Interviewer: A lone leucine sits among glutamates on a strand of our target, a PepSY domain-containing protein from Gammaproteobacteria. The target sequence is: RDAGTIKSFEELNKNAIAKHPGSSVHDTELEEEYGRYIYQVELRDPQGVKWDLELDAATGAVLKDHQAD

The binder is a nanobody, numbered sequentially along its chain, and it starts as: QVQLVESGGGSVQAGGSLRLSCAASGKTFGLFAVGWFRQAPGKEREGVAALISIGGETYYADSVKGRFTVSLDNAKNTVYLQMNSLKPEDTALYYCAAVESKKFRFLGPESYDYWGQGTQVTVSA

Here is the predicted structure of the unmutated complex.
Amino acid sequence: RDAGTIKSFEELNKNAIAKHPGSSVHDTELEEEYGRYIYQVELRDPQGVKWDLELDAATGAVLKDHQAD
Amino acid sequence: QVQLVESGGGSVQAGGSLRLSCAASGKTFGLFAVGWFRQAPGKEREGVAALISIGGETYYADSVKGRFTVSLDNAKNTVYLQMNSLKPEDTALYYCAAVESKKFRFLGPESYDYWGQGTQVTVSA
């Protein structure tokens, strides 16, 4: 990957799943806002619970982690 | 304002390969992503792959991961879909599509603003 760009989606998904081990990825979205890239991902954990996460795509940091409806 | 033209479709036996092309013209500056979709008879259109403009990152549907590869030729404004190890289940009308907005679902057809006419891929057993 190039400097000043985003992490791979494989790495971003790994970071997201680490928050809810055993989850699968069900939806993905990317947004750019003022030069910042936000990766949004819906996880489904082994109990069927849905989680909406947002990650900073450049750093891989988890910014939001909410149980979805 | 952006026109997309697919080509490279055809008939091939299972295990074979095809390379699809998506030539983009018009005001292509600022496109956020290009995606490939497909639709088999009686099924809904499904996302196959996406190429994101920033960094050239790619994303693939699980069903094609490891078999299909998206690439870009910037000089020709053309995106390619290399399809290897083709299966009868890959038979479909294949579309390229592009995103102008700065927010999109990678494999969600509702996020894509421009669409090509489609090129048929037929894989016989």
């Amino acid at each position: 990957r190039d400097a000043g760009t985003i992490k791979s989606f494989e790495e971003l998904n790994k970071n997201a799943i680490a928050k809810h081990p055993g989850s699968s990825v069900h939806d993905t979205e990317l947004e750019e806002e003022y030069g910042r890239y936000i990766y949004q991902v819906e996880l489904r954990d082994p109990q069927g619970v849905k989680w909406d996460l947002e990650l900073d795509a450049a750093t891989g940091a988890v910014l939001k982690d909410h149980q979805a409806d | 304002q952006v026109q997309l033209v697919e080509s490279g479709g055809g008939s091939v036996q299972a295990g074979g390969s095809l390379r699809l092309s998506c030539a983009a013209s018009g005001k292509t500056f600022g496109l956020f992503a290009v995606g490939w979709f497909r639709q088999a008879p009686g099924k809904e259109r499904e996302g196959v792959a996406a190429l994101i403009s920033i960094g050239g990152e790619t994303y693939y549907a699980d069903s094609v991961k490891g078999r299909f590869t998206v690439s870009l030729d910037n000089a020709k404004n053309t995106v390619y879909l290399q399809m290897n190890s083709l299966k009868p289940e890959d038979t479909a009308l294949y579309y390229c599509a592009a995103v102008e907005s700065k927010k999109f679902r990678f494999l969600g057809p509702e996020s894509y603003d421009y669409w090509g006419q489609g090129t048929q891929v037929t894989v016989s057993a």

How do they meet?

Designer: That leucine is the target's L30. The binder's CDR3 runs along its strand, from D27 to E32, while CDR1 and CDR2 cover L30 and the nearby target residues F9 and Y37. Every structure and effect here is predicted, and none comes from measurement.

Interviewer: Take F32->A with E57->T. The binder's F32 touches target L30, E32 and Y37, and its E57 touches I6, S8 and F9. Would this design bind more weakly than the start, or more strongly?

Designer: More weakly, most likely. A32 makes no lasting contact, T57 only grazes I6 and F9, and the binder's K103 loses its salt bridge to target E29. Either shortened side chain could be responsible.

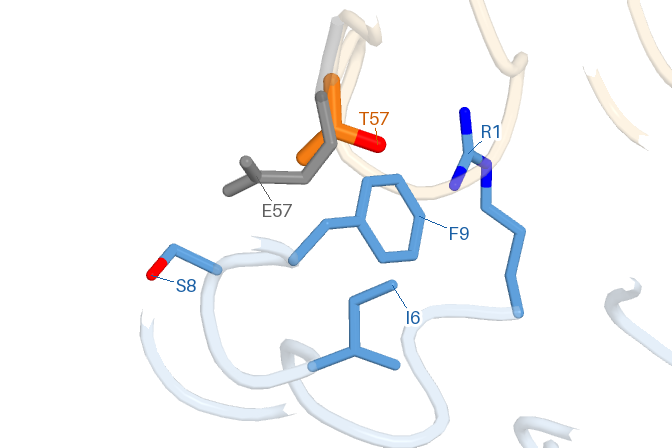
E57->T is shown near target R1, I6, S8 and F9, with the old side chain gray, the new one orange and target residues blue. Each close-up shows one of several predicted models, with close polar atoms joined by dashes; the text counts only contacts that most of the models share.

Interviewer: The binder's Y59 rests against target F9 and T28. What happens to binding with Y59->E?

Designer: It likely drops sharply, and no reliable binding arrangement emerges. A carboxylate is presumably a poor replacement for a ring beside the hydrophobic F9.

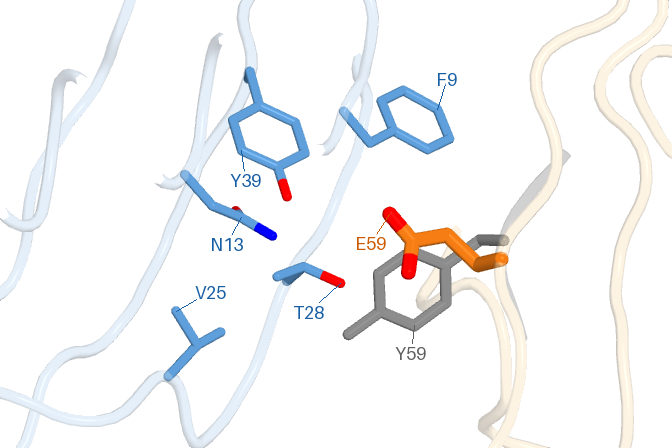
Y59->E is shown with target F9, N13, V25, T28 and Y39.

Interviewer: F32->Y adds a hydroxyl to the ring touching target L30, E32 and Y37. Is it likely to strengthen binding?

Designer: No, it is probably neutral, so the starting design remains the current lead. Y32 hydrogen-bonds to target E32 but leaves L30 and Y37, and K103's salt bridge goes. The gains and losses may cancel.

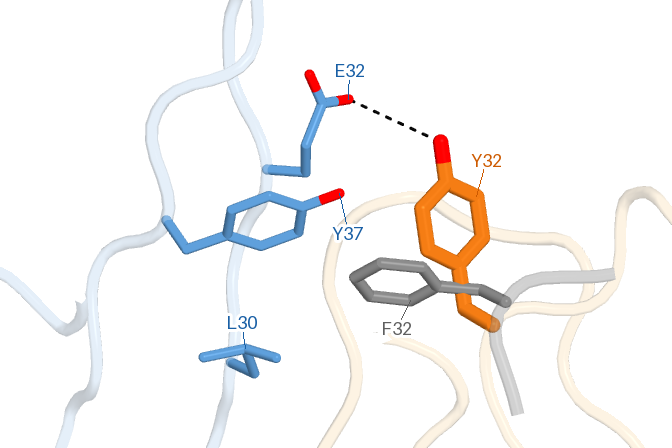
F32->Y is shown with target L30, E32 and Y37.

Interviewer: The binder's R105 touches target E29 and forms a salt bridge with D27. Is the R105->K design a tighter or a looser binder?

Designer: Neither; predicted affinity is about level, and arginine stays. Lysine keeps the E29 contact but loses D27, which suggests that positive charge near these acids matters more than one particular pairing.

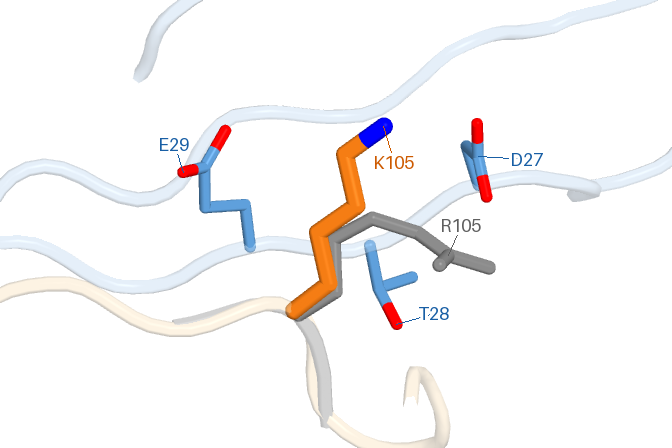
R105->K is shown with target D27, T28 and E29.

Interviewer: The binder's K102 lies against target E32, making a backbone hydrogen bond and a salt bridge. Does K102->R retain less affinity?

Designer: No, it is predicted to hold more, and becomes the current lead. Both bonds persist, and the binder's I54 gains contact with target I6. Arginine's broad charged group may suit the glutamate, though the contacts hardly explain the gain.

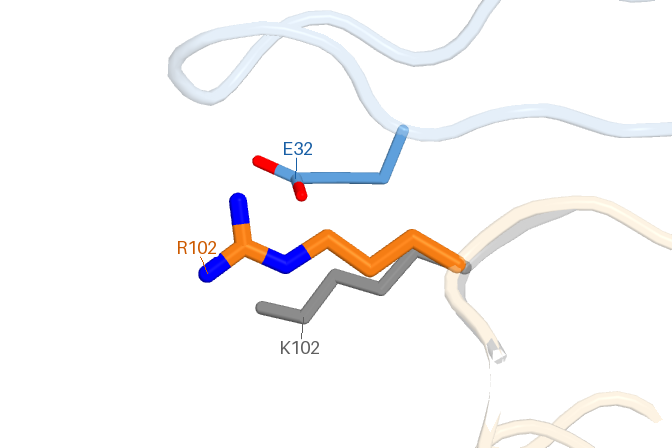
K102->R is shown with target E32.

Interviewer: In this lead, R105 still pairs with target D27. Is the R105->Y design a stronger binder?

Designer: No, it is expected to be far weaker, with no dependable placement. Tyrosine removes the charge that lysine preserved and puts a rigid ring beside the acids, which may explain the difference.

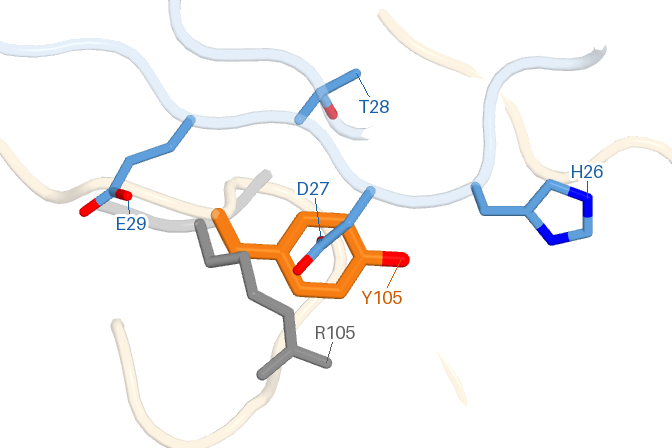
R105->Y is laid onto the earlier design's pose beside target H26, D27, T28 and E29.

Interviewer: Now F104->L with F106->Y. The binder's F104 makes a backbone hydrogen bond to target L30. Its F106 makes one to T28, and also touches F9, E29, L30 and Y39. Weaker or stronger?

Designer: Much weaker, most likely; the complex has no convincing arrangement. Losing one ring or adding a hydroxyl to the other could disturb the backbone pairing, but we cannot separate the two.

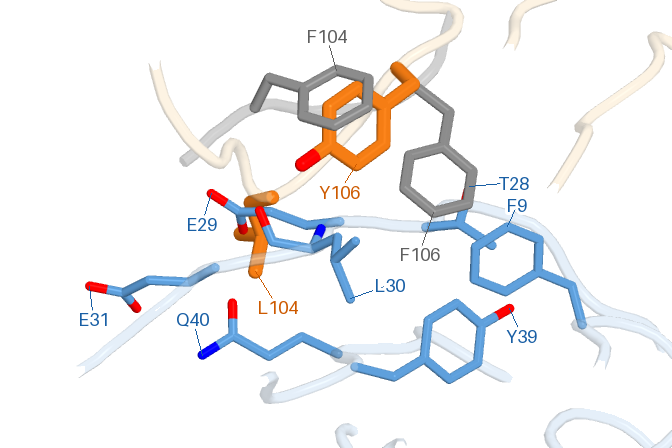
F104->L and F106->Y are laid onto the earlier design's pose beside target F9, T28, E29, L30, E31, Y39 and Q40.

Interviewer: What happens with F32->L, replacing the ring against target L30, E32 and Y37?

Designer: Binding likely falls steeply. L32 only brushes E32 and Y37, and the binder's I52 loses L30. Since tyrosine is tolerated, a flat ring seems to matter, though the contacts don't explain why leucine fares worse than the design containing alanine.

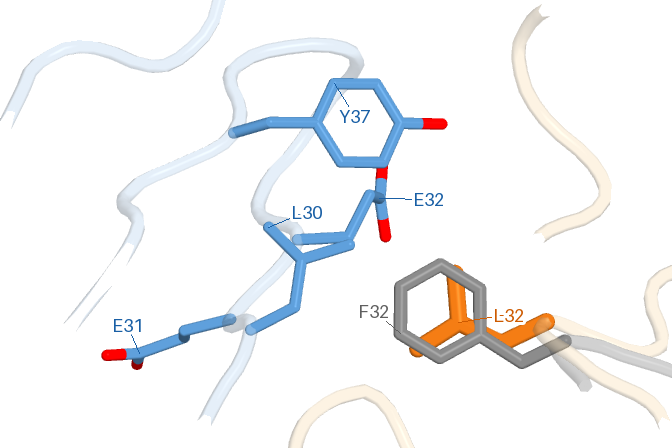
F32->L is shown with target L30, E31, E32 and Y37.

Interviewer: Combine F32->L, at that same patch, with R102->T, where arginine makes a backbone bond and a salt bridge to target E32. Is that likely to strengthen binding?

Designer: No, it probably weakens it greatly, leaving no credible docked structure. Threonine cannot form a salt bridge, but F32->L is already costly alone, so threonine's share is unknown.

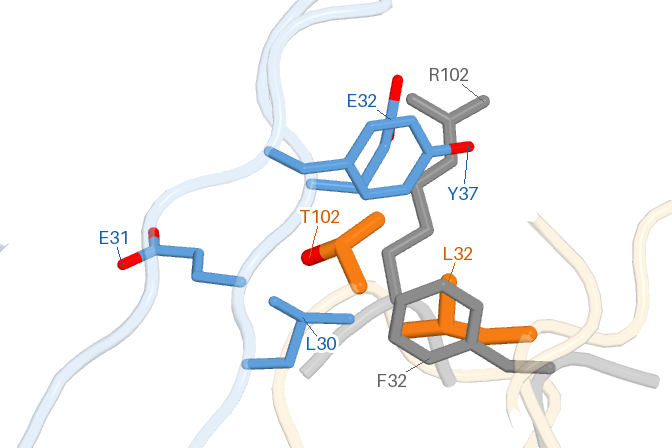
R102->T and F32->L are shown with target L30, E31, E32 and Y37.

Interviewer: R105->H replaces the binder's salt-bridge partner for target D27. Tighter or looser than the current lead?

Designer: Far looser, by prediction, and its placement is uncertain. Histidine is short and mostly uncharged at neutral pH. Alongside lysine and tyrosine, this suggests a need for a long, positive side chain.

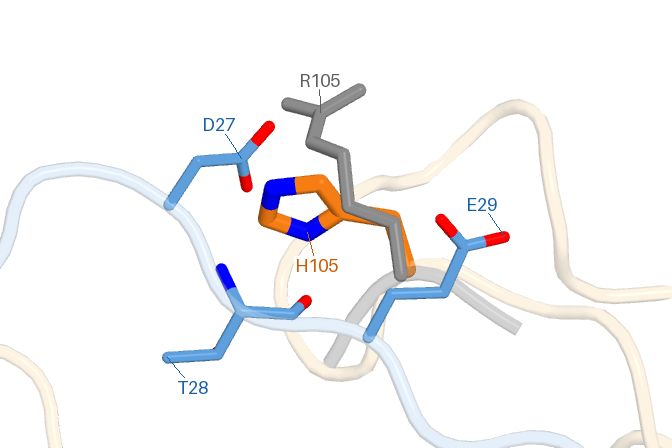
R105->H is laid onto the earlier design's pose beside target D27, T28 and E29.

Interviewer: F104->K puts a positive charge on the residue whose backbone bonds to target L30. Does it retain less affinity?

Designer: Yes, much less is expected, with no trustworthy binding mode. An acidic strand evidently doesn't reward positive charge everywhere. The phenyl ring may help hold CDR3 in shape.

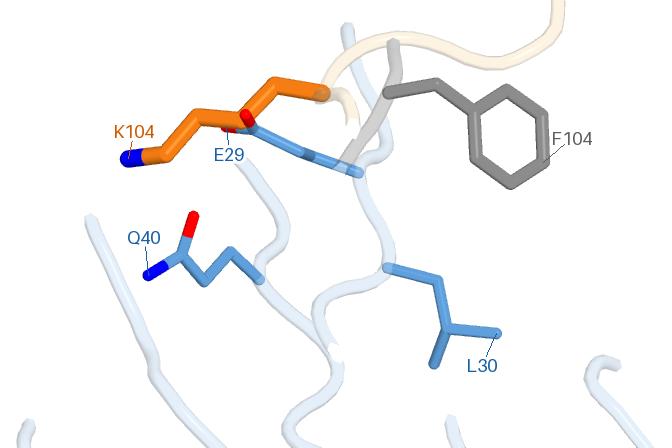
F104->K is laid onto the earlier design's pose beside target E29, L30 and Q40.

Interviewer: F104->Y keeps a ring at that same L30-bonded position. Is this design a stronger binder?

Designer: No, it is predicted to be far weaker, again without a reliable fit. A backbone bond doesn't explain such sensitivity to one hydroxyl. Perhaps the ring's surroundings exclude polar groups, which would fit lysine too.

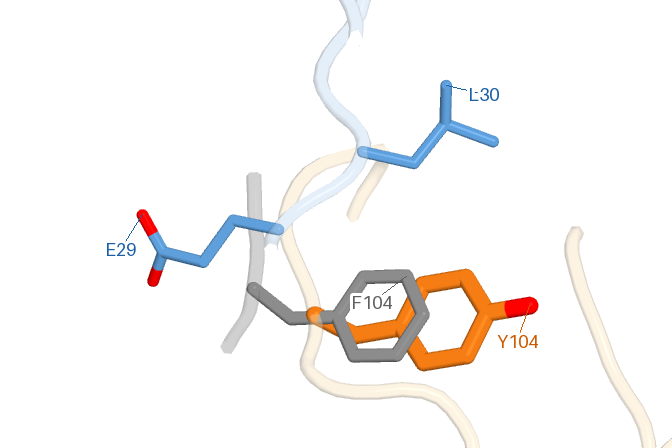
F104->Y is shown with target E29 and L30.

Interviewer: Consider I54->H with Y59->V. The binder's I54 touches target G4, I6 and Y37, and its Y59 touches F9 and T28. Would binding be weaker or stronger?

Designer: Much weaker, most likely, and no clear complex emerges. Histidine brings polarity to a largely nonpolar contact, while valine removes the ring beside F9. Either could be the cause.

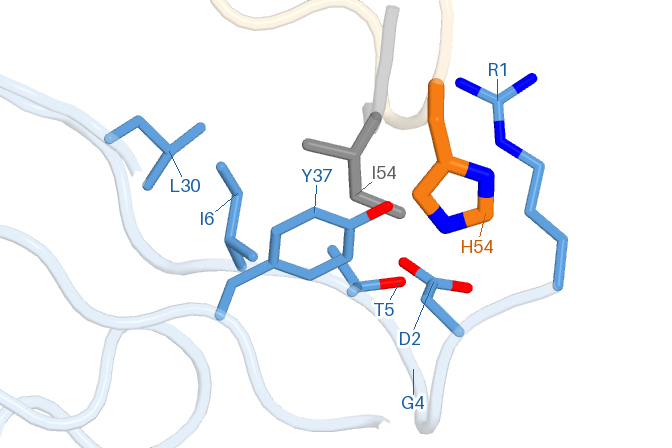
I54->H is shown with target R1, D2, G4, T5, I6, L30 and Y37.

Interviewer: The binder's I52 touches target F9 and L30, while I54 meets G4, I6 and Y37. What happens with I52->V and I54->V together?

Designer: Binding likely goes up, and both substitutions enter the current lead. V52 keeps F9 and L30, and V54 keeps I6 and Y37. Slightly smaller hydrophobic side chains may let CDR2 settle more comfortably, though neither can be credited alone.

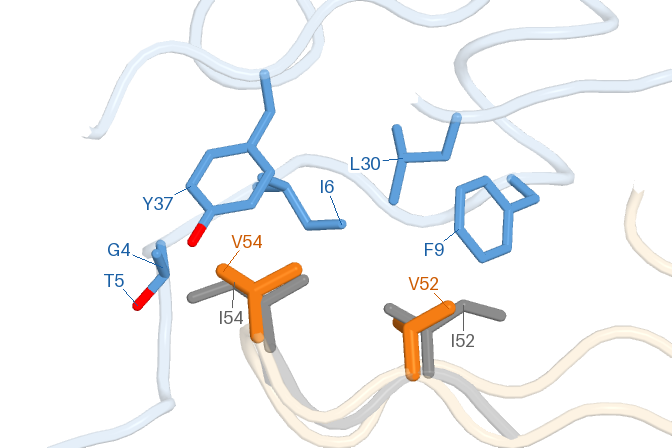
I52->V and I54->V are shown with target G4, T5, I6, F9, L30 and Y37.

Interviewer: The binder's F106 touches target F9, T28, E29, L30 and Y39. Is F106->L likely to strengthen binding?

Designer: Yes, likely, and it is carried forward. Leucine keeps F9, T28, Y39 and the backbone bond to T28. It gives up E29 and L30, and K103 loses its salt bridge, so I infer that a better fit outweighs the lost contacts.

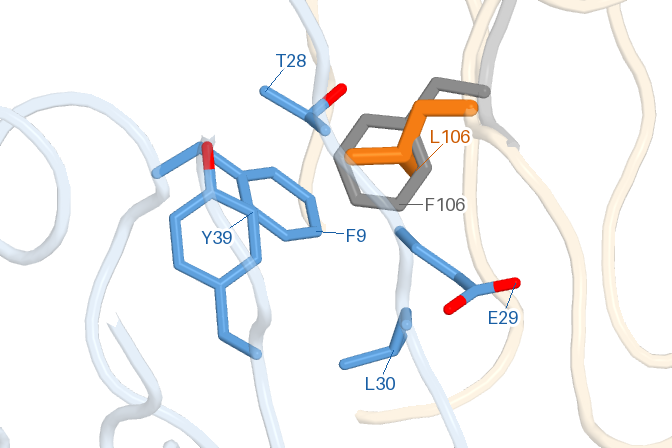
F106->L is shown with target F9, T28, E29, L30 and Y39.

Interviewer: The binder's R102 now lies against target E32 and bonds to its backbone. Is the R102->W design tighter or looser?

Designer: Much looser, as modelled, with no dependable position on the target. A bulky, neutral indole probably suits this acidic stretch less than flexible, positive arginine or lysine.

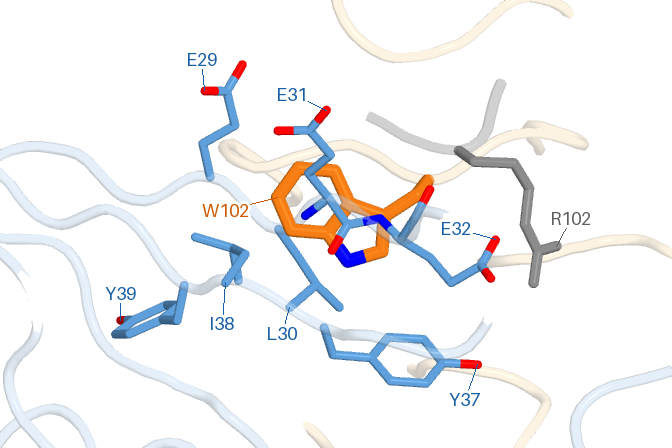
R102->W is laid onto the earlier design's pose beside target E29, L30, E31, E32, Y37, I38 and Y39.

Interviewer: Which design comes out best overall?

Designer: The one carrying I52->V, I54->V, K102->R and F106->L, which is predicted to bind far better than the start, with a confidently modelled interface. Its sequence is: QVQLVESGGGSVQAGGSLRLSCAASGKTFGLFAVGWFRQAPGKEREGVAALVSVGGETYYADSVKGRFTVSLDNAKNTVYLQMNSLKPEDTALYYCAAVESRKFRLLGPESYDYWGQGTQVTVSA

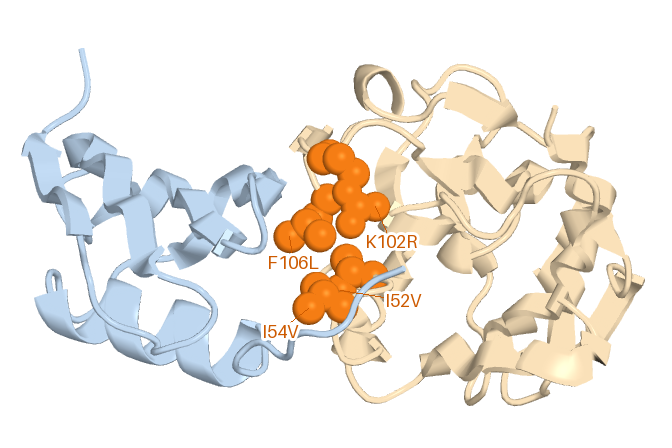
The whole final complex is shown with the target pale blue, the binder pale orange and the substituted side chains as orange spheres.

Interviewer: So what does this target want from a binder?

Designer: The predictions favor a CDR3 whose positions 102, 104 and 106 pair with the backbone of target E32, L30 and T28. They favor arginine at 102, phenylalanine at 104, arginine or lysine at 105 near the target's acids, and leucine at 106 against target F9 and Y39.

Elsewhere on the binder, they favor phenylalanine or tyrosine at 32, valines together at 52 and 54 over the hydrophobic patch, and keeping Y59 beside target F9. They argue against rings at 102 or 105, lysine or tyrosine at 104, leucine at 32 and glutamate at 59.